Mutating a nanobody against a cupin domain

The surface that this nanobody covers on its target, a cupin type-2 domain-containing protein, is built from beta strands and adjoining loops, with a helical stretch at one edge. It offers aromatic rings, histidines and charges of both signs. No experiments were used: all structures and binding effects are computational predictions.

Target sequence: MEIRRLDRANLTPAYGILGERLQPWDALNAPFEGAWCVISGGGESTPHSHHEYEIFIAMAGRSTLVVDGTSHEFIAGDIVQLPPGCTHKVVNDHQEDFEYYGIWWDSDMSDAFLARHHKEKA

Starting nanobody: QVQLQESGGGLVQAGGSLRVSCAASGRTSSNYNIAWFRQAPGKEREFLAAMEWGPGRLYGDSVRGRFTISRDYAKNSVDLQLDGLRPEDTAVYYCAAARDSGSPDRIENVDYWGQGTQVTVSS

Structure prediction before any mutation:
């Protein structure tokens, strides 16, 4: 069992956010990738589209999620499913930071996990 | 400062496969998209693929469907699998660390280059 805790000093700029990837993390050994994400007050993420399936999990604050041009409230406690290929961004028009996790996966990550699982007992 | 080290180049027959790997190190290496480019003699560097910092992988049109980019967490590398190789794929293959501001396929967004690894495809 391992605990990783958000530390603002470890965050780096990426796509208009401050973030830290969950991987590499050997003990996690997951069929998904992910990152801690923080958008400072007044900030927004770069619009993004990708083939991976993704969820966002809002942990603190409030924001606006724009998906294919349509705005949605996105606040702490929400979980959002983002379909592959949608164009999305997160906008923080508020003063406080908005904190969320992104978790994403595809068939290649699933295949790699299955391959590792078959080899763990060898 | 980011240091990039390519490995895995070599000589292969047409139709064959090869895997090239890029290990990134340095204080801020996790801040970058990792991209692969190549340069054949007398030509400009050509974008092949990029692994974005978050979700997203990009491929150049000339290699779509034949080359696959992936992360190898055990080696802490970004790998490019080269399948269906042809003599025209002969080039030096370069790893690149590109800023997150939009287009990792543009050379002007690259802050760091590796030394390159030669891939030679024989007829």
């Amino acid at each position: 069992m391992e605990i990783r805790r958000l530390d603002r000093a470890n965050l780096t700029p990426a796509y208009g956010i401050l973030g830290e990837r969950l991987q590499p993390w050997d003990a996690l050994n997951a069929p998904f990738e992910g990152a801690w994400c923080v958008i400072s007050g007044g900030g927004e993420s770069t619009p993004h589209s990708h083939h991976e399936y993704e969820i966002f999990i809002a942990m603190a604050g409030r924001s606006t999620l724009v998906v294919d041009g349509t705005s949605h409230e996105f606040i702490a406690g929400d979980i959002v499913q983002l379909p592959p290929g949608c164009t999305h961004k997160v906008v923080n028009d508020h003063q406080e930071d908005f904190e969320y996790y992104g978790i994403w996966w595809d068939s290649d990550m699933s295949d790699a996990f299955l391959a590792r699982h078959h080899k763990e007992k060898a | 400062q980011v240091q990039l080290q390519e490995s895995g180049g070599g000589l292969v027959q047409a139709g064959g496969s090869l895997r090239v790997s890029c290990a990134a190190s340095g204080r801020t290496s996790s801040n970058y998209n990792i991209a692969w480019f190549r340069q054949a003699p007398g030509k400009e560097r050509e974008f092949l693929a990029a692994m974005e910092w978050g979700p997203g992988r990009l491929y150049g049109d000339s290699v779509r469907g034949r080359f696959t980019i992936s992360r190898d967490y055990a080696k802490n590398s970004v790998d490019l699998q080269l399948d269906g190789l042809r003599p025209e794929d002969t080039a030096v293959y370069y790893c690149a660390a590109a800023r997150d501001s939009g287009s990792p396929d543009r050379i002007e967004n690259v802050d760091y280059w590796g030394q390159g690894t030669q891939v030679t495809v024989s007829s």

Residues are numbered sequentially along each chain, not by an antibody scheme. At the start, the binder's CDR2 loop lays Trp53 against the target's strands, sets Pro55 and Gly56 beside target His48, His50 and Glu52, and pairs Arg57 with target Asp106 and Asp108. Every mutation is in the binder, and each variant is compared with the parent sequence, the best design so far.

Carrying asparagine 33 to tyrosine, proline 55 to threonine and glycine 56 to tyrosine, the binder is predicted to attach far less firmly. No reliable complex emerges. In the parent, Asn33 hydrogen bonds to target Tyr15, Pro55 nestles against target His48, His50, Glu52 and Trp104, and the Gly56 backbone bonds to target Glu52. With all three changed, the cause cannot be singled out.

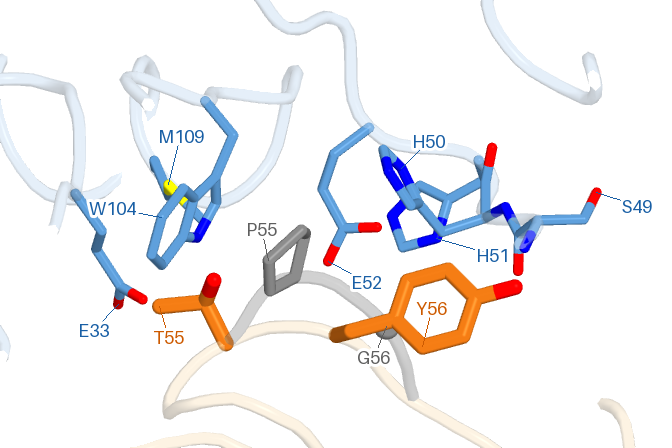
Proline 55 to threonine and glycine 56 to tyrosine, overlaid on the parent's pose near target His50, Glu52 and Trp104, with old side chains gray, new ones orange and target residues blue. Each close-up shows one of several predicted models, with close polar atoms joined by dashes; the description keeps to bonds found in a majority of the models.

The affinity of the glycine 56 to leucine variant is estimated to be far lower than the parent's. This mutation alone leaves the binder without a dependable pose. Glycine takes little space and permits unusual backbone angles, and either property may be needed to bring this CDR2 backbone up to target Glu52.

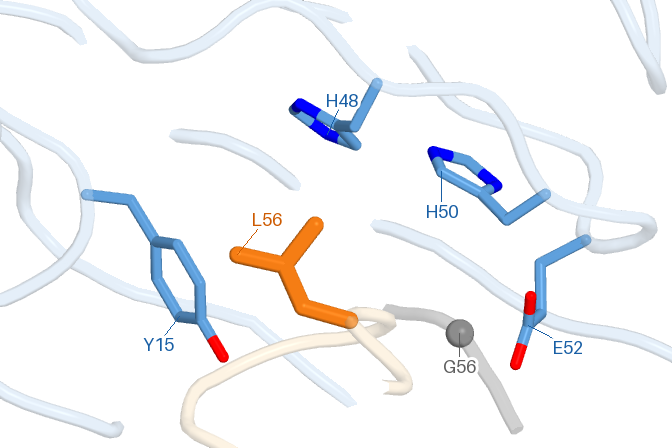
Glycine 56 to leucine, with target His48, His50 and Glu52.

Set against the parent, asparagine 33 to aspartate gives stronger predicted binding. This CDR1 residue keeps its hydrogen bond to target Tyr15 and now also rests against that side chain. A carboxylate is a good acceptor for a tyrosine hydroxyl, which plausibly explains the gain from so small a change in shape. Asp33 joins the parent sequence.

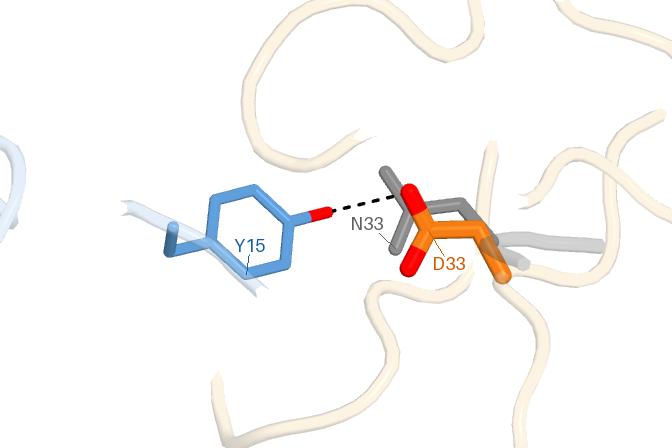
Asparagine 33 to aspartate, with target Tyr15.

The variant combining serine 30 to tyrosine, isoleucine 34 to methionine and glutamate 52 to tyrosine is a stronger binder in the model. Ser30 only grazed target Arg21, Gln23 and Pro24, whereas the broad Tyr30 ring lies against them. Nearby, binder Arg27 gains hydrogen bonds to the backbone of target Arg21 and Gln23. Position 34 has no lasting target contact before or after. Binder Tyr52 gives up the glutamate's hydrogen bonds to target Tyr15 and His48 and only brushes Tyr15. This comparison cannot divide the credit, and all three mutations are carried forward.

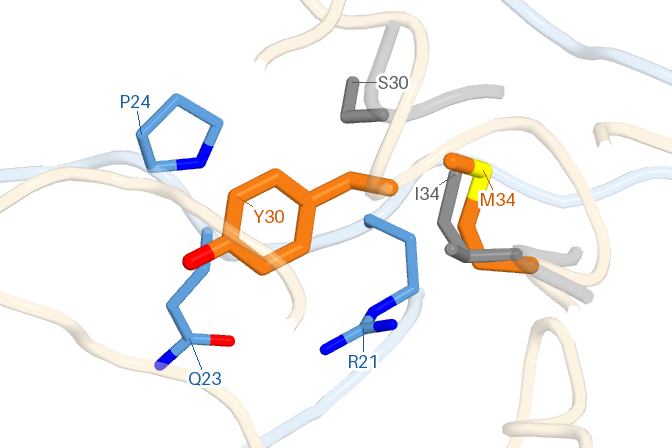
Serine 30 to tyrosine and isoleucine 34 to methionine, with target Arg21, Gln23 and Pro24.

It seems from the prediction that arginine 99 to alanine is unfavorable to binding. In CDR3, Arg99 only skims target Pro13, and alanine makes no lasting contact. So light a touch hardly explains the loss. The effect may be indirect, since binder Arg27 also loses its bonds to the target backbone.

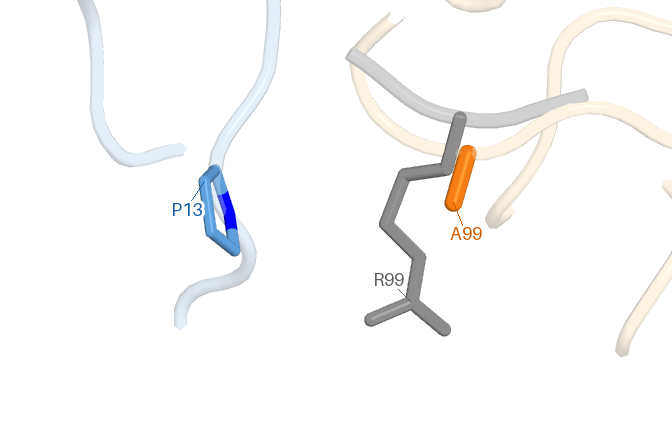
Arginine 99 to alanine, with target Pro13.

With tyrosine 30 to asparagine, aspartate 33 to asparagine, aspartate 100 to proline and glycine 102 to tyrosine, the binder is expected to hold less firmly. Asn30 bonds to the backbone of target Gln23 but no longer lies against Arg21, and Asn33 lets go of target Tyr15. Pro100 gains contact with target Ala14, while Tyr102 finds no stable partner. The losses in CDR1 may outweigh the gain in CDR3.

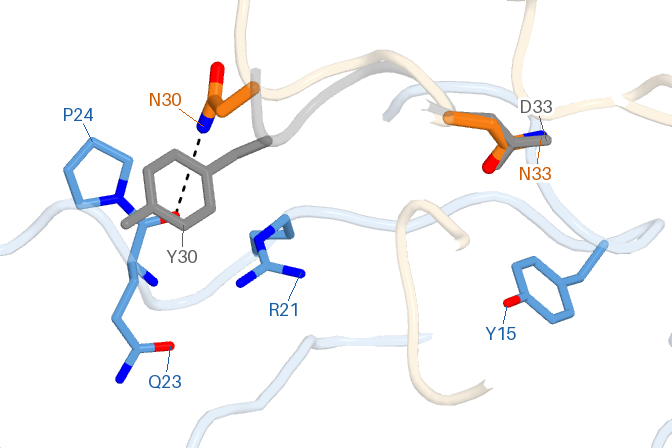
Tyrosine 30 to asparagine and aspartate 33 to asparagine, with target Tyr15, Arg21, Gln23 and Pro24.

For glycine 56 to tyrosine with aspartate 100 to asparagine and glycine 102 to arginine, estimated affinity is far below the parent's. No trustworthy pose is found. Since leucine at 56 was enough to do the same, the bulky tyrosine is the likeliest cause, and little can be learned about the CDR3 mutations.

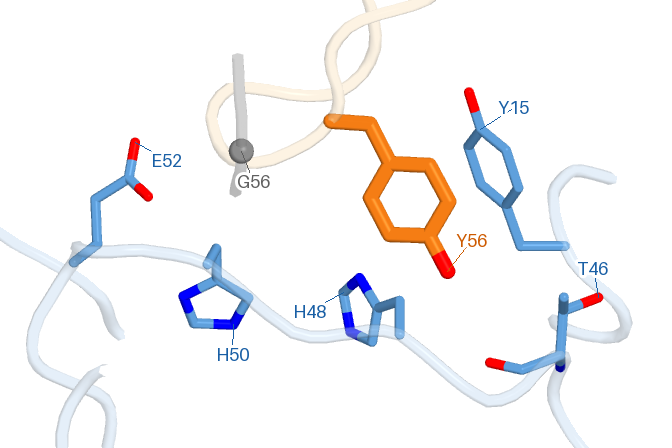
Glycine 56 to tyrosine, with target His48, His50 and Glu52.

Tyrosine 52 to aspartate, compared with the parent, is computed to bind far more weakly. Yet the aspartate hydrogen bonds to target Tyr15 and His48, much as the original glutamate did, where the tyrosine made only glancing contact. Binder Arg27 loses its bonds to the target backbone, but the local contacts do not explain the drop. Added hydrogen bonds need not mean a better design.

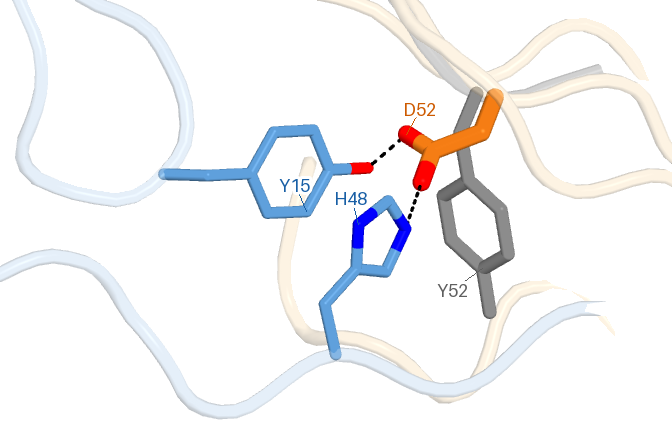
Tyrosine 52 to aspartate, with target Tyr15 and His48.

A variant with tyrosine 30 to aspartate, asparagine 31 to leucine, tyrosine 52 to asparagine and glycine 56 to leucine is a far weaker binder by prediction. Its placement on the target is uncertain. It removes the ring that covers target Arg21, Gln23 and Pro24, but Leu56, already disruptive alone, could account for the result.

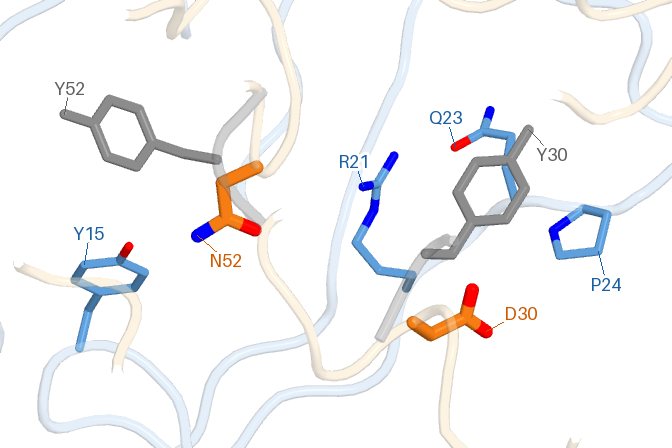
Tyrosine 30 to aspartate and tyrosine 52 to asparagine, overlaid on the parent's pose beside target Tyr15, Arg21, Gln23 and Pro24.

Together, arginine 27 to lysine, tyrosine 30 to glutamine, aspartate 33 to serine and tyrosine 52 to tryptophan appear highly unfavorable to modelled binding. The pose shifts. Lys27 makes none of the arginine's contacts, Ser33 leaves target Tyr15, and Gln30 keeps contact with target Pro24 while bonding to Arg21 through the backbone. Trp52 does lie against target Ala14 and Tyr15, but evidently cannot make up for the rest.

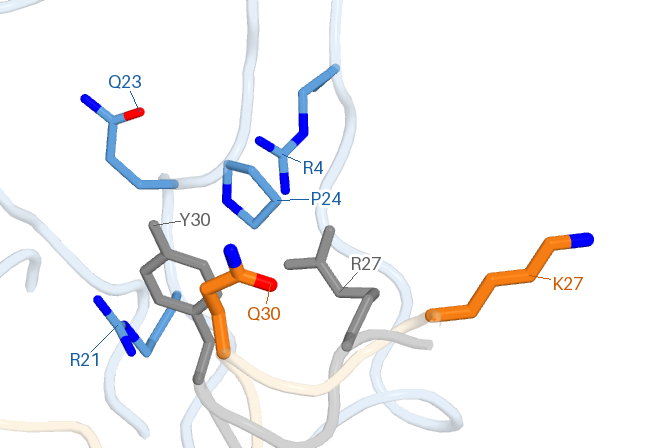
Tyrosine 30 to glutamine and arginine 27 to lysine, with target Arg4, Arg21, Gln23 and Pro24.

Carrying tyrosine 30 to histidine, tyrosine 52 to valine and proline 55 to serine, the binder is predicted to attach far less firmly. No credible complex results. Serine lacks the rigid ring that proline fits against the target's histidines and Trp104, although the loss of either tyrosine may matter as well.

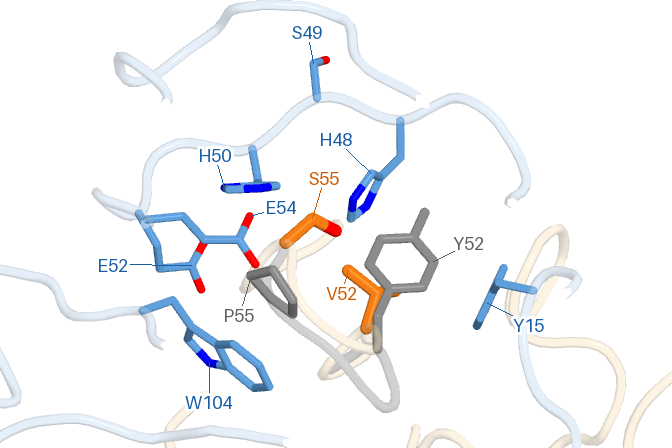
Proline 55 to serine and tyrosine 52 to valine, overlaid on the parent's pose near target Tyr15, His48, His50 and Trp104.

The affinity of the glycine 56 to serine variant is estimated to be far lower than the parent's. Here a pose survives, as does the backbone hydrogen bond to target Glu52, though binder Arg27 loses its bonds to the target backbone. That even serine is costly suggests that this loop needs glycine's backbone freedom or has almost no room for a side chain.

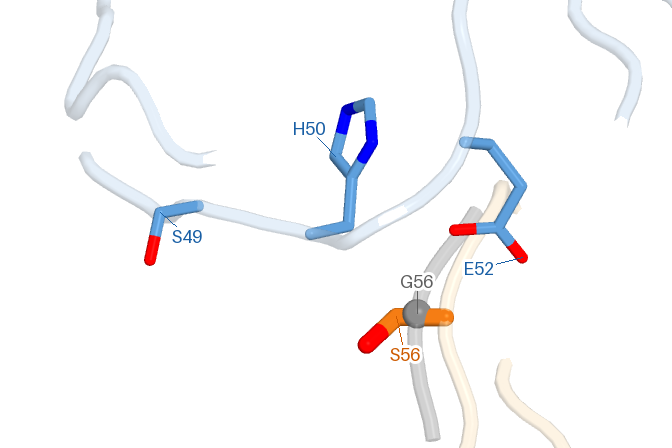
Glycine 56 to serine, with target Ser49, His50 and Glu52.

Relative to the parent, tyrosine 30 to glutamate with tyrosine 52 to histidine and aspartate 100 to tyrosine gives weaker predicted binding. His52 hydrogen bonds to target Tyr15, and Tyr100 spreads over target Pro13, Ala14 and Tyr15, which the aspartate scarcely reached. Glu30, however, keeps none of the ring's contacts, even with the positive target Arg21 nearby. That loss may offset the gains.

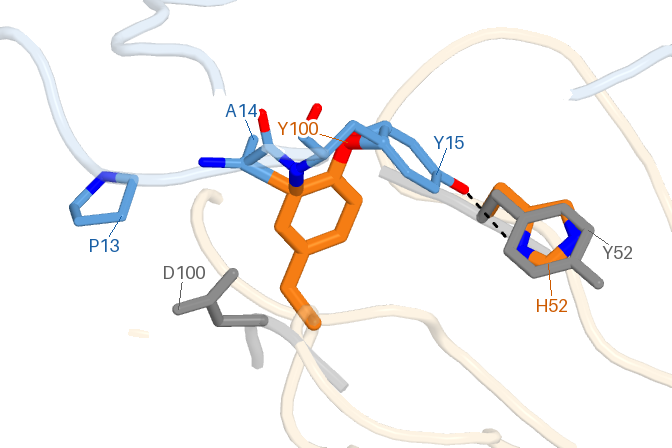
Aspartate 100 to tyrosine and tyrosine 52 to histidine, with target Pro13, Ala14 and Tyr15.

As a variant of the parent, tyrosine 52 to threonine is a far weaker binder in the model. Threonine sits more closely against target Tyr15 than the tyrosine did, so direct contact again fails to explain the result. As aspartate also fares badly here, the large ring may help to shape or position the binder's loops.

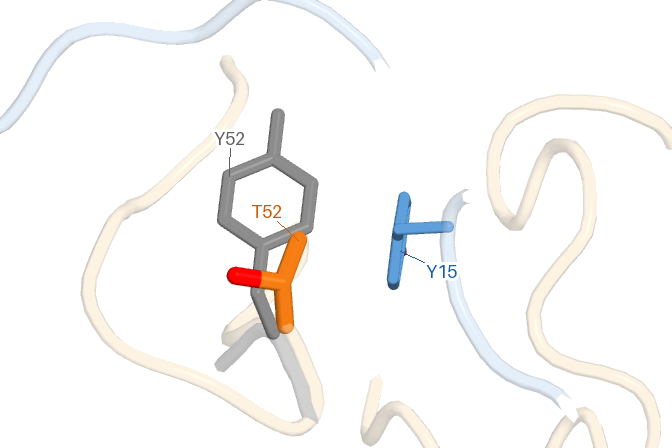
Tyrosine 52 to threonine, with target Tyr15.

It seems that tyrosine 30 to glycine is unfavorable to predicted binding. The contact with target Arg21, Gln23 and Pro24 disappears, and the glycine merely brushes target Thr12. This mutation isolates position 30 and supports the inference that a broad side chain covering that patch is useful.

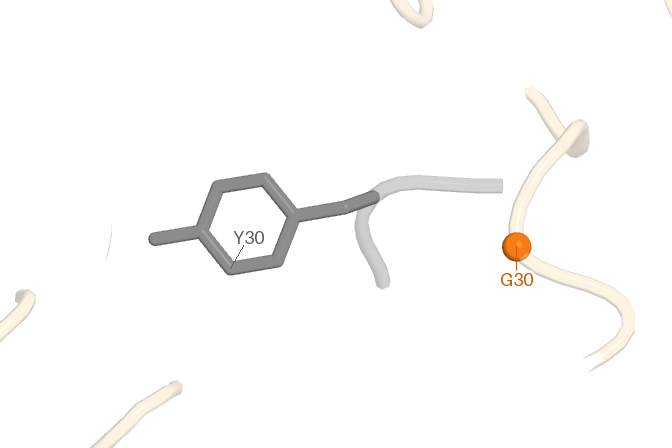
Tyrosine 30 to glycine, with the parent overlaid on the variant's pose and no target residue close enough to draw.

With tyrosine 30 to asparagine, glycine 54 to glutamate, proline 55 to arginine and glycine 102 to asparagine, the binder is expected to hold far less firmly. The model cannot place it with confidence. Two long, charged side chains replace compact CDR2 residues beside target Trp104, so crowding is plausible, though no mutation is tested separately.

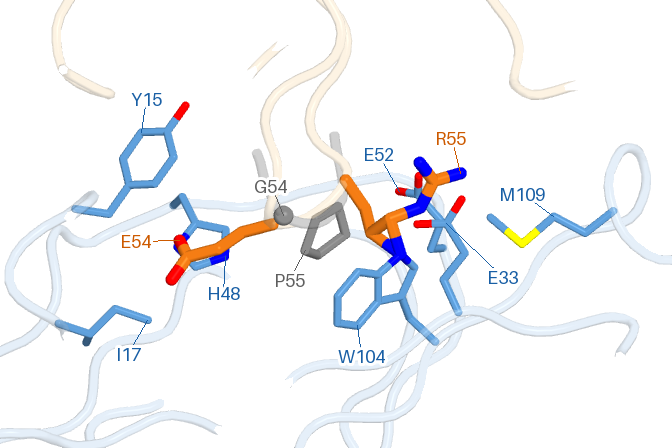
Proline 55 to arginine and glycine 54 to glutamate, with target His48, Glu52 and Trp104.

For asparagine 31 to aspartate, alanine 98 to valine, aspartate 100 to asparagine and glycine 102 to alanine, estimated affinity is higher than the parent's. Asn100, whose amide can donate a hydrogen bond as a carboxylate cannot, bonds to the backbone of target Pro13 and lies against Ala14 and Tyr15. Ala102 adds a methyl group against target Tyr15. Position 31 still only grazes target Thr12, and position 98 has no lasting target contact. The closer fit of CDR3 may explain the gain, though no mutation is isolated. Binder Arg27 loses its backbone bonds here too, so their loss is a poor sole explanation for earlier setbacks. All four mutations enter the parent sequence.

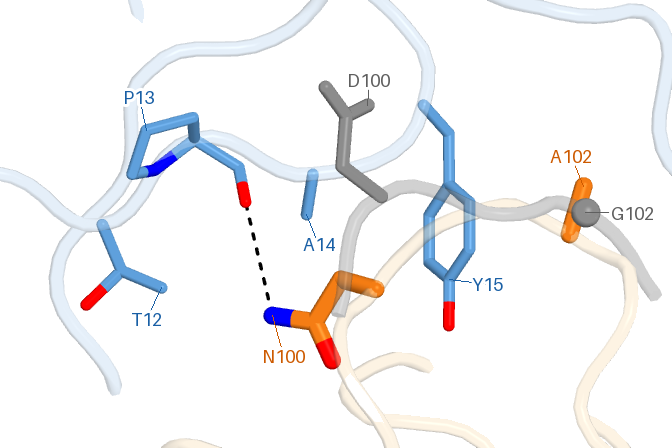
Aspartate 100 to asparagine and glycine 102 to alanine, with target Pro13, Ala14 and Tyr15.

Against this new parent, tyrosine 52 to serine, proline 55 to leucine, glycine 56 to glutamate and asparagine 100 to histidine give far weaker computed binding. No reliable pose remains. The variant replaces the asparagine that bonds to target Pro13 and alters positions 52 and 56, both already sensitive to single mutations. Glu56 may also be repelled by target Glu52.

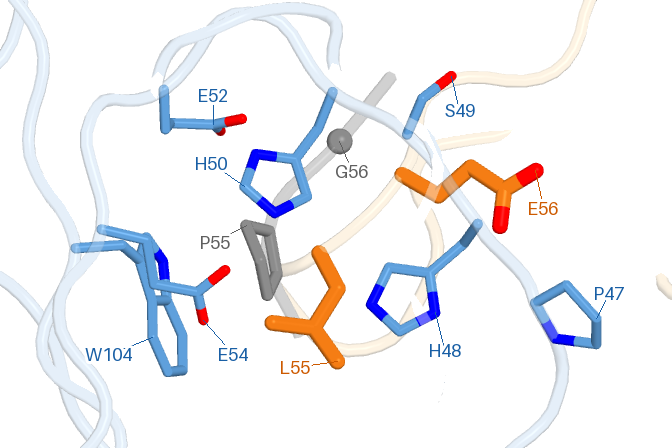
Proline 55 to leucine and glycine 56 to glutamate, with target His48, His50, Glu52 and Trp104.

The best design carries Tyr30, Asp31, Asp33, Met34, Tyr52, Val98, Asn100 and Ala102 as its changes. It is predicted to bind far better than the starting nanobody, and its interface is modelled with confidence.

Final sequence: QVQLQESGGGLVQAGGSLRVSCAASGRTSYDYDMAWFRQAPGKEREFLAAMYWGPGRLYGDSVRGRFTISRDYAKNSVDLQLDGLRPEDTAVYYCAAVRNSASPDRIENVDYWGQGTQVTVSS

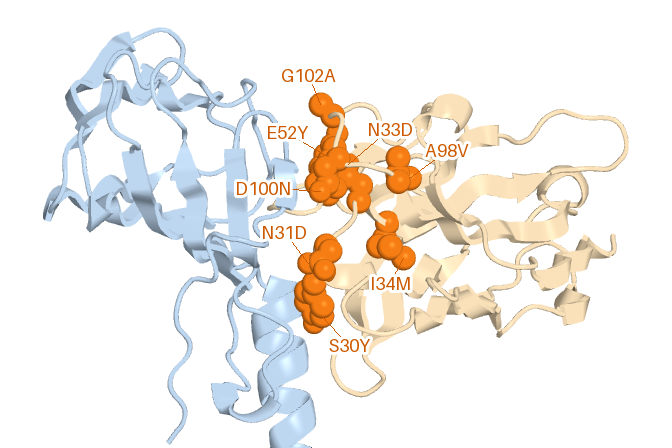
The whole final complex, with the target pale blue, the binder pale orange and side chains that differ from the start as orange spheres.

Against this target, the predictions favor a compact CDR2 loop, with binder Gly56 bonding to target Glu52 and binder Pro55 resting against target His48, His50 and Trp104. The case for glycine comes from single mutations, while proline was replaced only in combinations. Binder Trp53 on the strands, Arg57 paired with target Asp106 and Asp108, and framework Tyr73 at target Glu33 also carry the interface, although none was varied.

Around this core, the predictions favor an aromatic ring at binder position 30 over target Arg21, Gln23 and Pro24, and close company for target Tyr15: a carboxylate at binder position 33, tyrosine at 52 and, less certainly, an amide at 100 and a small side chain at 102. They argue against adding a side chain at 56, putting a small polar residue at 52, or trimming Tyr30 or Arg99, even when new contacts appear in exchange.